The binder covered a mostly helical surface of a DUF982 domain-containing protein from Paracoccus, where small and nonpolar residues lay among charged and polar ones. All structures and effects of substitutions described here were computed predictions, not measurements.

Target sequence: MPRITIRPVTYEEHAGKFRTVTDARGIGTALMMYCDPDDPAYQRAAEACLELEGGSADAEQVRFDFIAALEAAGVFVRDP

Starting nanobody sequence: QVQLQESGGGLVQAGGSLRLSCAASRSISSFSSMNWYRQPPGMQRELVATITNGGIINYADSVKGRFTISRDRARNTVYLQMNSLKPEDTGVYYCNARKIVESLPIHLSYWGQGTQVTVSS

In silico complex, binder last:
């Protein structure tokens, strides 16, 4: 079955170094690395990530929730 | 969306008993564990008891032998039976559900609003 992806998200991993993410595994890795698990924005993005992995998600909504979680964690997102 | 609702808290004299309930809006079998935490006045939240989906139970040392966690899968409810209560058991008790997703590096955690337990001497 085709894997569902999101339109790319590029974020600053650390000063001047950027990473680009397109799939549920990449989203989950970034959320766990940078976000506070008690933040409602993390919770929303993590649930969206699970839905993307399961094939039932609106990819643009997942992308929106993911960007919101990164920004809440203070991570710079380029060209959101 | 998962909602957890605690009930059963109140004021009780030392040596007394209370039974807390936590009703979940989703099947409790869908979580990796159901947990009880408590937050004593002016202190950090601490784990009190846990029950995994597979039935493994653990307690904090301070409550062993006095508290019992149990569940009713048909009612999507987890219980904490608290016997031989002491003033130091006073605090806000929270129900927590944790979901660990094997296919992704993410963890999901759900919290209730808490129920006050006050044990008077």
């Amino acid at each position: 079955m085709p894997r569902i992806t999101i339109r790319p998200v590029t974020y600053e991993e650390h000063a001047g170094k950027f990473r680009t993410v397109t799939d549920a595994r990449g989203i989950g890795t970034a959320l766990m690395m940078y976000c506070d698990p008690d933040d409602p924005a993390y919770q929303r993005a993590a649930e969206a990530c699970l839905e993307l992995e399961g094939g039932s998600a609106d990819a643009e909504q997942v992308r929106f929730d993911f960007i919101a979680a990164l920004e809440a964690a203070g991570v710079f997102v380029r060209d959101p | 969306q998962v909602q957890l609702q605690e009930s059963g808290g109140g004021l009780v004299q030392a040596g007394g008993s209370l039974r807390l309930s936590c009703a979940a809006s989703r099947s409790i079998s869908s979580f990796s564990s159901m947990n009880w935490y408590r937050q004593p006045p002016g202190m950090q939240r601490e784990l009190v008891a846990t029950i995994t989906n597979g039935g493994i139970i653990n307690y904090a040392d301070s409550v062993k032998g006095r508290f019992t966690i149990s569940r009713d899968r048909a009612r999507n409810t987890v219980y904490l039976q608290m016997n031989s209560l002491k003033p130091e058991d006073t605090g806000v008790y929270y129900c927590n559900a944790r979901k660990i997703v094997e296919s992704l590096p993410i963890h999901l955690s759900y919290w209730g609003q808490g129920t006050q337990v006050t044990v008077s001497s």

Residues are numbered sequentially along each chain, not by an antibody convention. The starting nanobody met the target through its CDR3 loop. Its Val101 rested on target Leu50, Leu104 on target Ala24, Cys49, Leu50 and Glu53, Pro105 on target Gly28 and Thr29, Ile106 on target Gly28 and Ala46, and Leu108 on target Ala46 and Glu47. Binder Ser103 and His107 made backbone hydrogen bonds to target Arg25 and Tyr42, respectively, and binder Tyr110 hydrogen-bonded to target Glu47. Each mutant was built from, and compared with, the running best.

Introduced into the starting design, L104H and Y110K produced a large loss in predicted binding. No reliable complex could be modelled. Histidine put a polar ring where leucine had packed, and lysine removed the hydroxyl that could bond to target Glu47, so either might have been responsible.

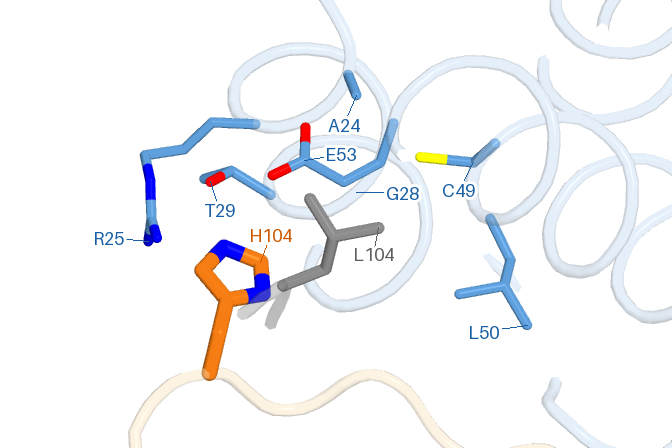
L104H laid onto the earlier pose near target Ala24, Cys49, Leu50 and Glu53, with the old side chain gray, the new one orange and target residues blue. These views use one predicted model apiece and draw its polar contacts as dashes; only those that persist from model to model count as bonds in the text.

The P105T mutant was predicted to associate more readily than the running best, and replaced it. Where proline had only packed against target Gly28 and Thr29, threonine hydrogen-bonded to their backbone and also touched target Met32. Proline cannot donate hydrogen bonds, so this new ability plausibly explained the gain. Nearby packing shifted too: binder Lys99 reached target Leu50, binder Leu104 traded target Cys49 for Arg25, and binder Ile106 traded target Gly28 for Cys49.

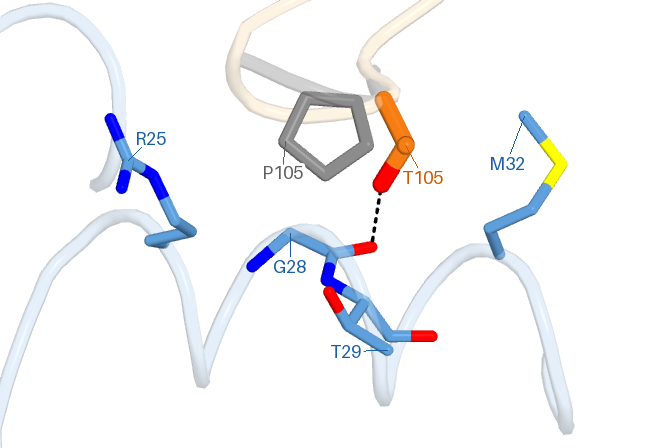
P105T beside target Gly28, Thr29 and Met32.

The predicted effect of L104A, T105Y, H107V and S109H on binding was a large reduction. The binder's placement became uncertain. Alanine removed most of the side chain that had met target Ala24, Arg25 and Glu53, while tyrosine may have been too large for threonine's place against the target backbone.

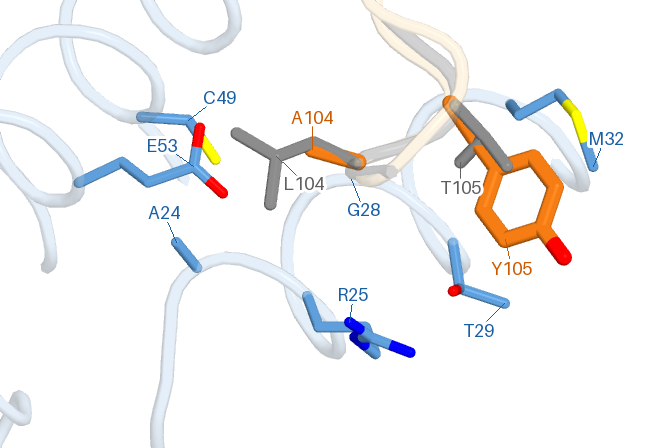
L104A and T105Y near target Ala24, Gly28, Thr29 and Met32.

Together, S103T, L104A, T105I and S109D were expected to impair binding severely, and they yielded no dependable structure. Isoleucine is branched like threonine but lacks a hydroxyl to offer target Gly28 and Thr29. Any cost of that change could not be separated from the others, including the shortening of binder Leu104.

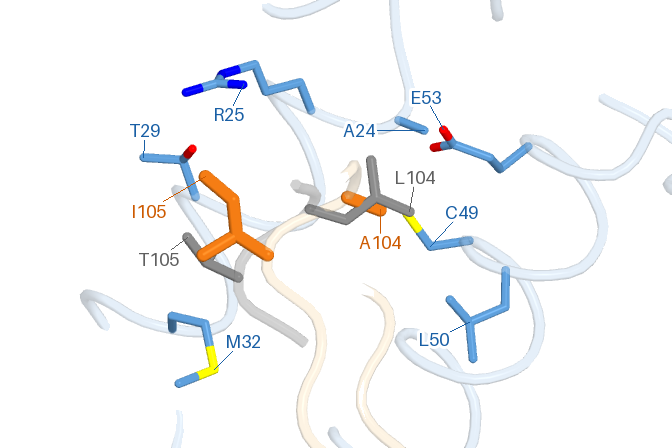
L104A and T105I near target Ala24, Arg25, Thr29 and Met32.

Introduced alone into the running best, L104F produced a large loss in predicted binding. Phenylalanine lay against target Ala24, Arg25 and Glu53, just as leucine had, so the contacts did not explain the result. Its rigid, flat ring may have fitted the site less well than a branched aliphatic chain.

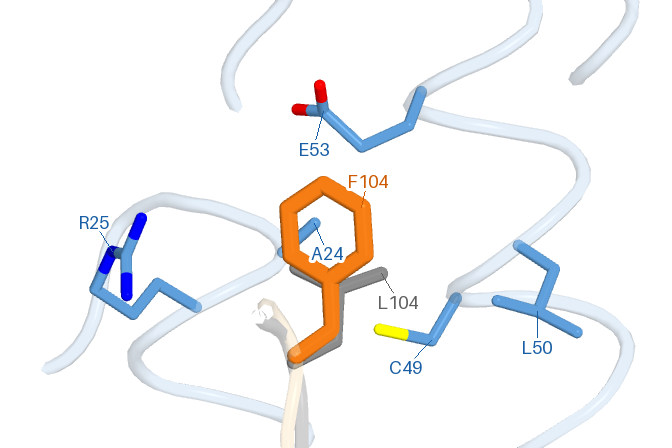
L104F among target Ala24, Arg25 and Glu53.

The mutant carrying L108G and S109D was predicted to associate far less readily than the running best, and could not be positioned with confidence. Glycine deleted the side chain that had covered target Gln43, Ala46 and Glu47. Aspartate added negative charge near an acidic stretch of helix, which may have compounded the loss.

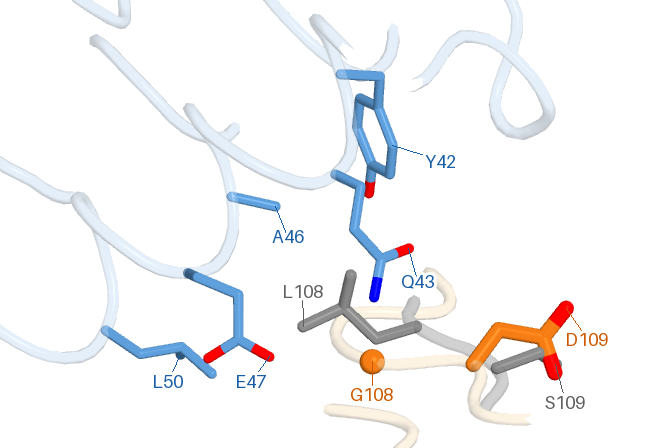
L108G and S109D laid onto the earlier pose near target Gln43, Ala46 and Glu47.

The effect of S109T on computed binding, judged against the running best, was about neutral. Serine had only grazed target Gln43, whereas threonine made a backbone hydrogen bond to it. An added bond thus did not guarantee a better design, and serine was retained.

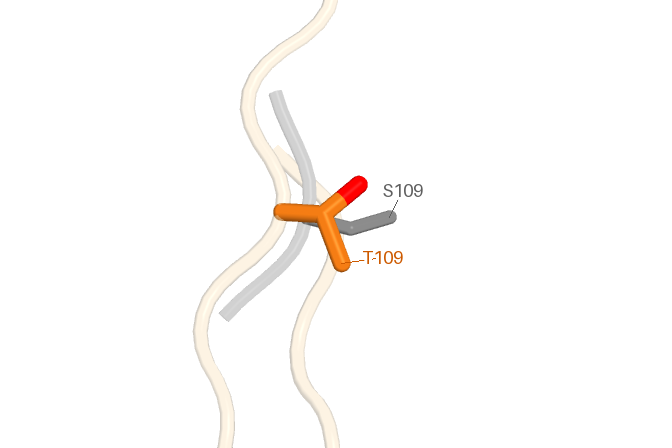
S109T, with no target residue close enough to be drawn.

S103T, I106S, L108R and Y110L were predicted to impair binding greatly. No trustworthy arrangement of the chains emerged. Binder Ile106 had packed against target Ala46, Cys49 and Leu50, with binder Leu108 alongside, and making both polar probably spoiled that hydrophobic patch. Leucine also could not reproduce the hydrogen bond from binder Tyr110 to target Glu47.

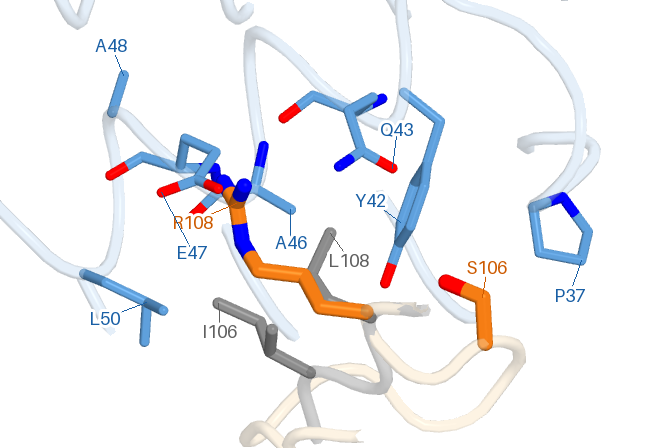
I106S and L108R laid onto the earlier pose near target Ala46, Glu47 and Leu50.

Introduced into the running best, L104F and S109G produced a large loss in modelled binding. Phenylalanine again kept leucine's partners, target Ala24, Arg25 and Glu53, while glycine turned a marginal contact with target Gln43 into a backbone hydrogen bond. Given its effect alone, L104F was probably enough to account for the loss.

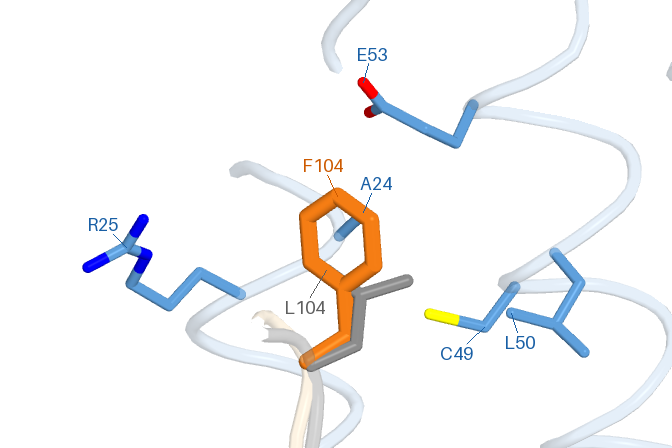
L104F beside target Ala24, Arg25 and Glu53.

The mutant combining F31L, M34I, H107R and S109T was predicted to associate more readily, and became the running best. Arginine kept histidine's backbone hydrogen bond to target Tyr42, but its longer side chain lay on Pro37, in a target loop, instead of target Met32. Binder Thr109 again made a backbone hydrogen bond to target Gln43, and the CDR1 positions, 31 and 34, had no persistent target contact before or after.

Elsewhere, binder Gln1 gained a backbone hydrogen bond to target Glu47. Target Cys49 and Leu50 now met binder Leu104 in place of Ile106, and binder Leu108 left target Gln43. Because S109T alone had been neutral, H107R was a plausible contributor, but indirect effects from CDR1 could not be excluded.

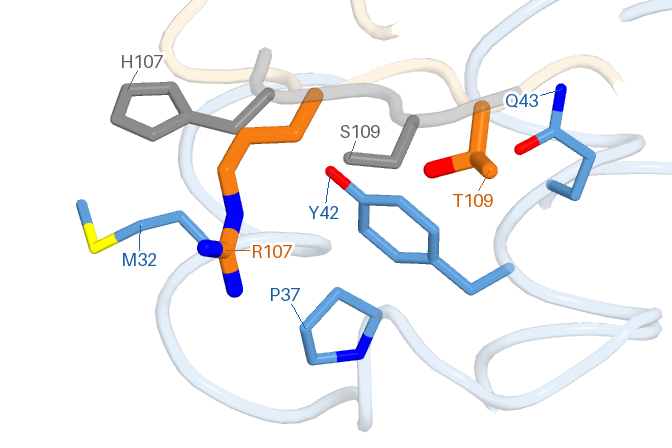
H107R and S109T with target Met32, Pro37, Tyr42 and Gln43.

The predicted effect of L108F and T109A on binding was a large reduction. Phenylalanine kept leucine's contacts with target Ala46 and Glu47 and added Leu50, while alanine lost the backbone hydrogen bond to target Gln43 and scarcely reached it. The ring's bulk, the lost bond or both may have outweighed the broader packing.

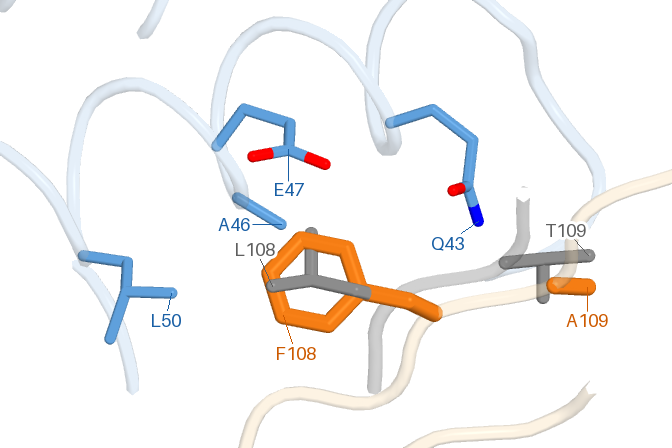
L108F and T109A with target Gln43, Ala46, Glu47 and Leu50.

I56N and S103R made little difference to predicted binding and were not carried forward. Binder position 56, in CDR2, stayed out of the interface. Binder Ser103 had merely brushed target Arg25, whereas arginine packed against target Glu53 and formed a salt bridge with it. Exposed charge pairs often barely repay the cost of shedding water, which may have been true here.

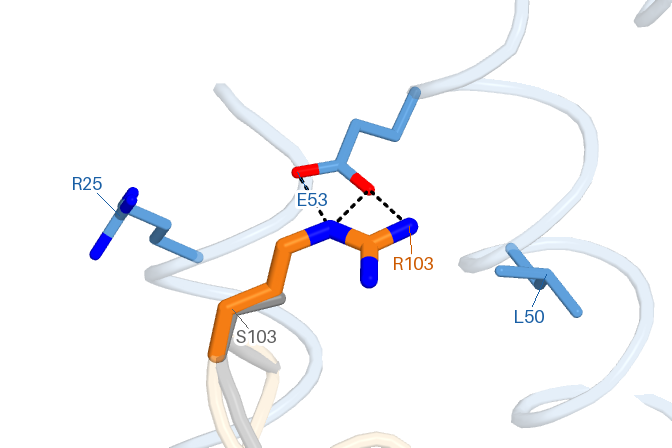
S103R near target Arg25, Leu50 and Glu53.

Introduced into the running best, V101T, L104F, L108F and Y110F produced a large loss in predicted binding, leaving the complex poorly defined. The set included L104F, already unfavorable alone. It also put a polar group where valine had met target Leu50, enlarged binder position 108 and removed the tyrosine hydroxyl facing target Glu47.

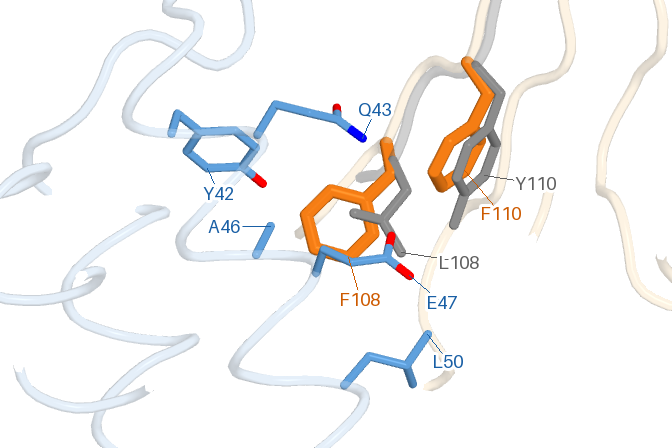
L108F and Y110F laid onto the earlier pose near target Ala46, Glu47 and Leu50.

The G54D mutant was expected to associate about as readily as the running best, and was set aside. Neither glycine nor aspartate at this CDR2 position made lasting contact with the target, consistent with a charge added outside the interface.

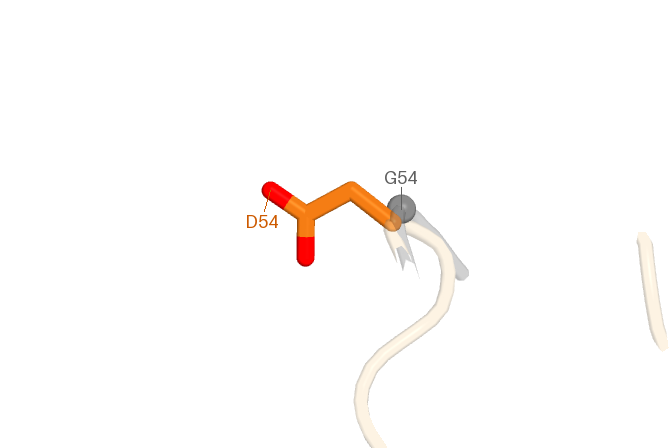
G54D, with no target residue near enough to be drawn.

The effect of S103N, L104I, R107N and Y110L on computed binding was a large reduction. Binder Asn103 gained a hydrogen bond to target Glu53, and binder Ile104 kept leucine's partners. Binder Asn107 made backbone hydrogen bonds to target Tyr42 and Gln43 but gave up target Pro37, while binder Leu110 lost hold of target Glu47. Binder Thr105, though unchanged, lost its bonds to the backbone of target Gly28 and Thr29. The forfeited contacts probably mattered more than the new ones, although no single substitution could be blamed.

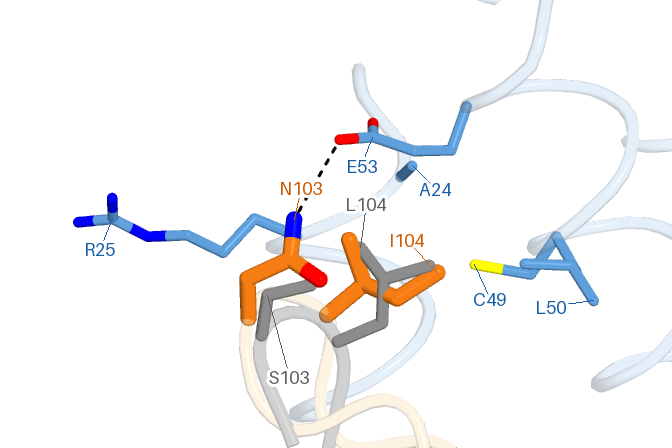
L104I and S103N among target Ala24, Arg25, Leu50 and Glu53.

L108V was predicted to impair binding. Valine still touched target Ala46 and Glu47 but, being a carbon shorter, may have filled the space less completely. Binder Gln1 also lost its backbone hydrogen bond to target Glu47. New contacts from binder Ile106 to target Gly28 and Cys49, and from binder Arg107 to target Gln43, evidently did not compensate.

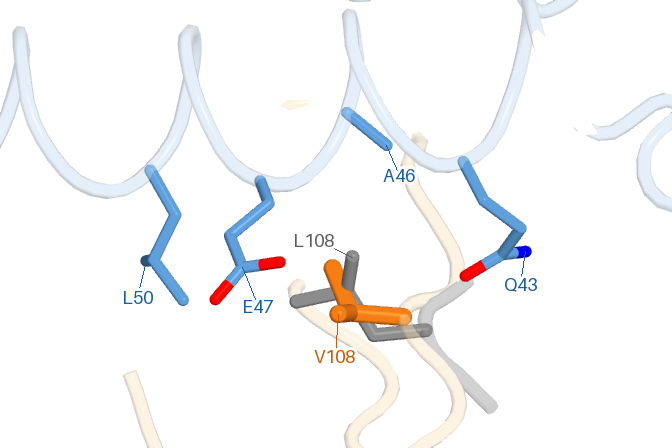
L108V beside target Ala46, Glu47 and Leu50.

Introduced into the running best, R98L and L108I produced a gain in predicted binding, and both were kept. Isoleucine preserved leucine's packing on target Ala46 and Glu47 and extended it to Leu50. Phenylalanine had reached the same residues in a much poorer mutant, so any benefit probably depended on doing so without extra bulk. Binder position 98 had no stable target contact in either form, but an influence on loop shape remained possible, and neither substitution was tested alone.

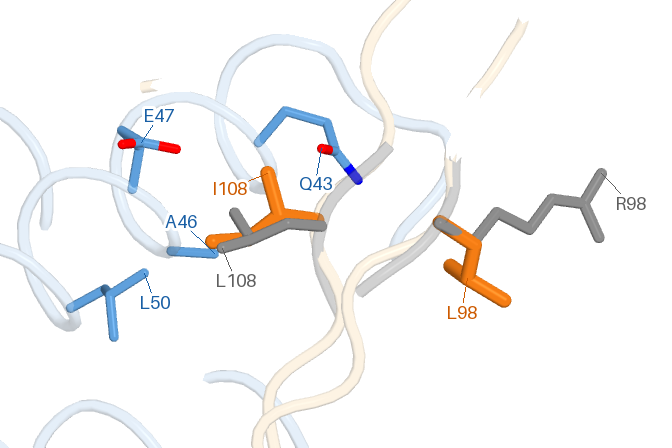
L108I and R98L, shown with target Ala46, Glu47 and Leu50.

This mutant was the best overall, with far better predicted binding than the starting design and a confidently modelled interface. It carried F31L, M34I, R98L, P105T, H107R, L108I and S109T.

Final sequence: QVQLQESGGGLVQAGGSLRLSCAASRSISSLSSINWYRQPPGMQRELVATITNGGIINYADSVKGRFTISRDRARNTVYLQMNSLKPEDTGVYYCNALKIVESLTIRITYWGQGTQVTVSS

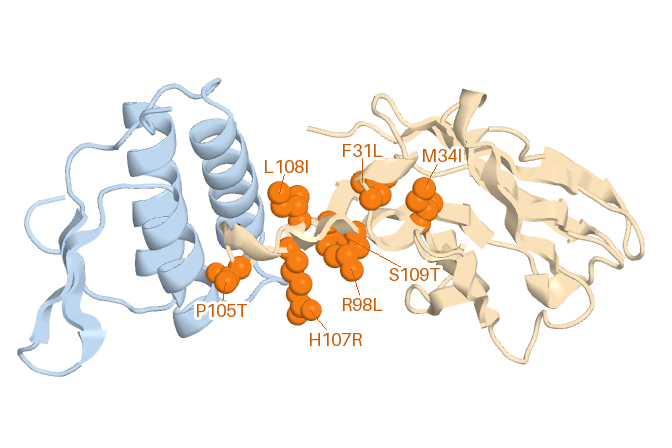
The whole final complex, with the target pale blue, the binder pale orange and side chains that differ from the start as orange spheres.

The predictions favored an interface carried by binder positions 104 to 110, supported by binder Lys99 and Val101 on target Leu50 and binder Gln1 on target Glu47. The clearest preferences, each tested by a single substitution, were for leucine over phenylalanine at 104, for threonine over proline at 105, where it could hydrogen-bond to the target backbone, and for leucine over valine at 108. Medium-sized aliphatic side chains appeared to suit the patch around target Ala46, with isoleucine at binder positions 106 and 108 in the best design. Arginine at 107, reaching target Pro37, and tyrosine at 110, bonding to target Glu47, were supported only by combined substitutions, while threonine at 109 was tolerated.

The predictions disfavored mutants that put rings at binder positions 104, 105 or 108, shortened the packing side chains or made them polar, or replaced binder Tyr110, although most such changes came in groups. Mutants with CDR2 changes or an extra peripheral polar contact showed no benefit from those features alone. This surface appeared to favor closely sized aliphatic side chains, held in place by hydrogen bonds to its helices.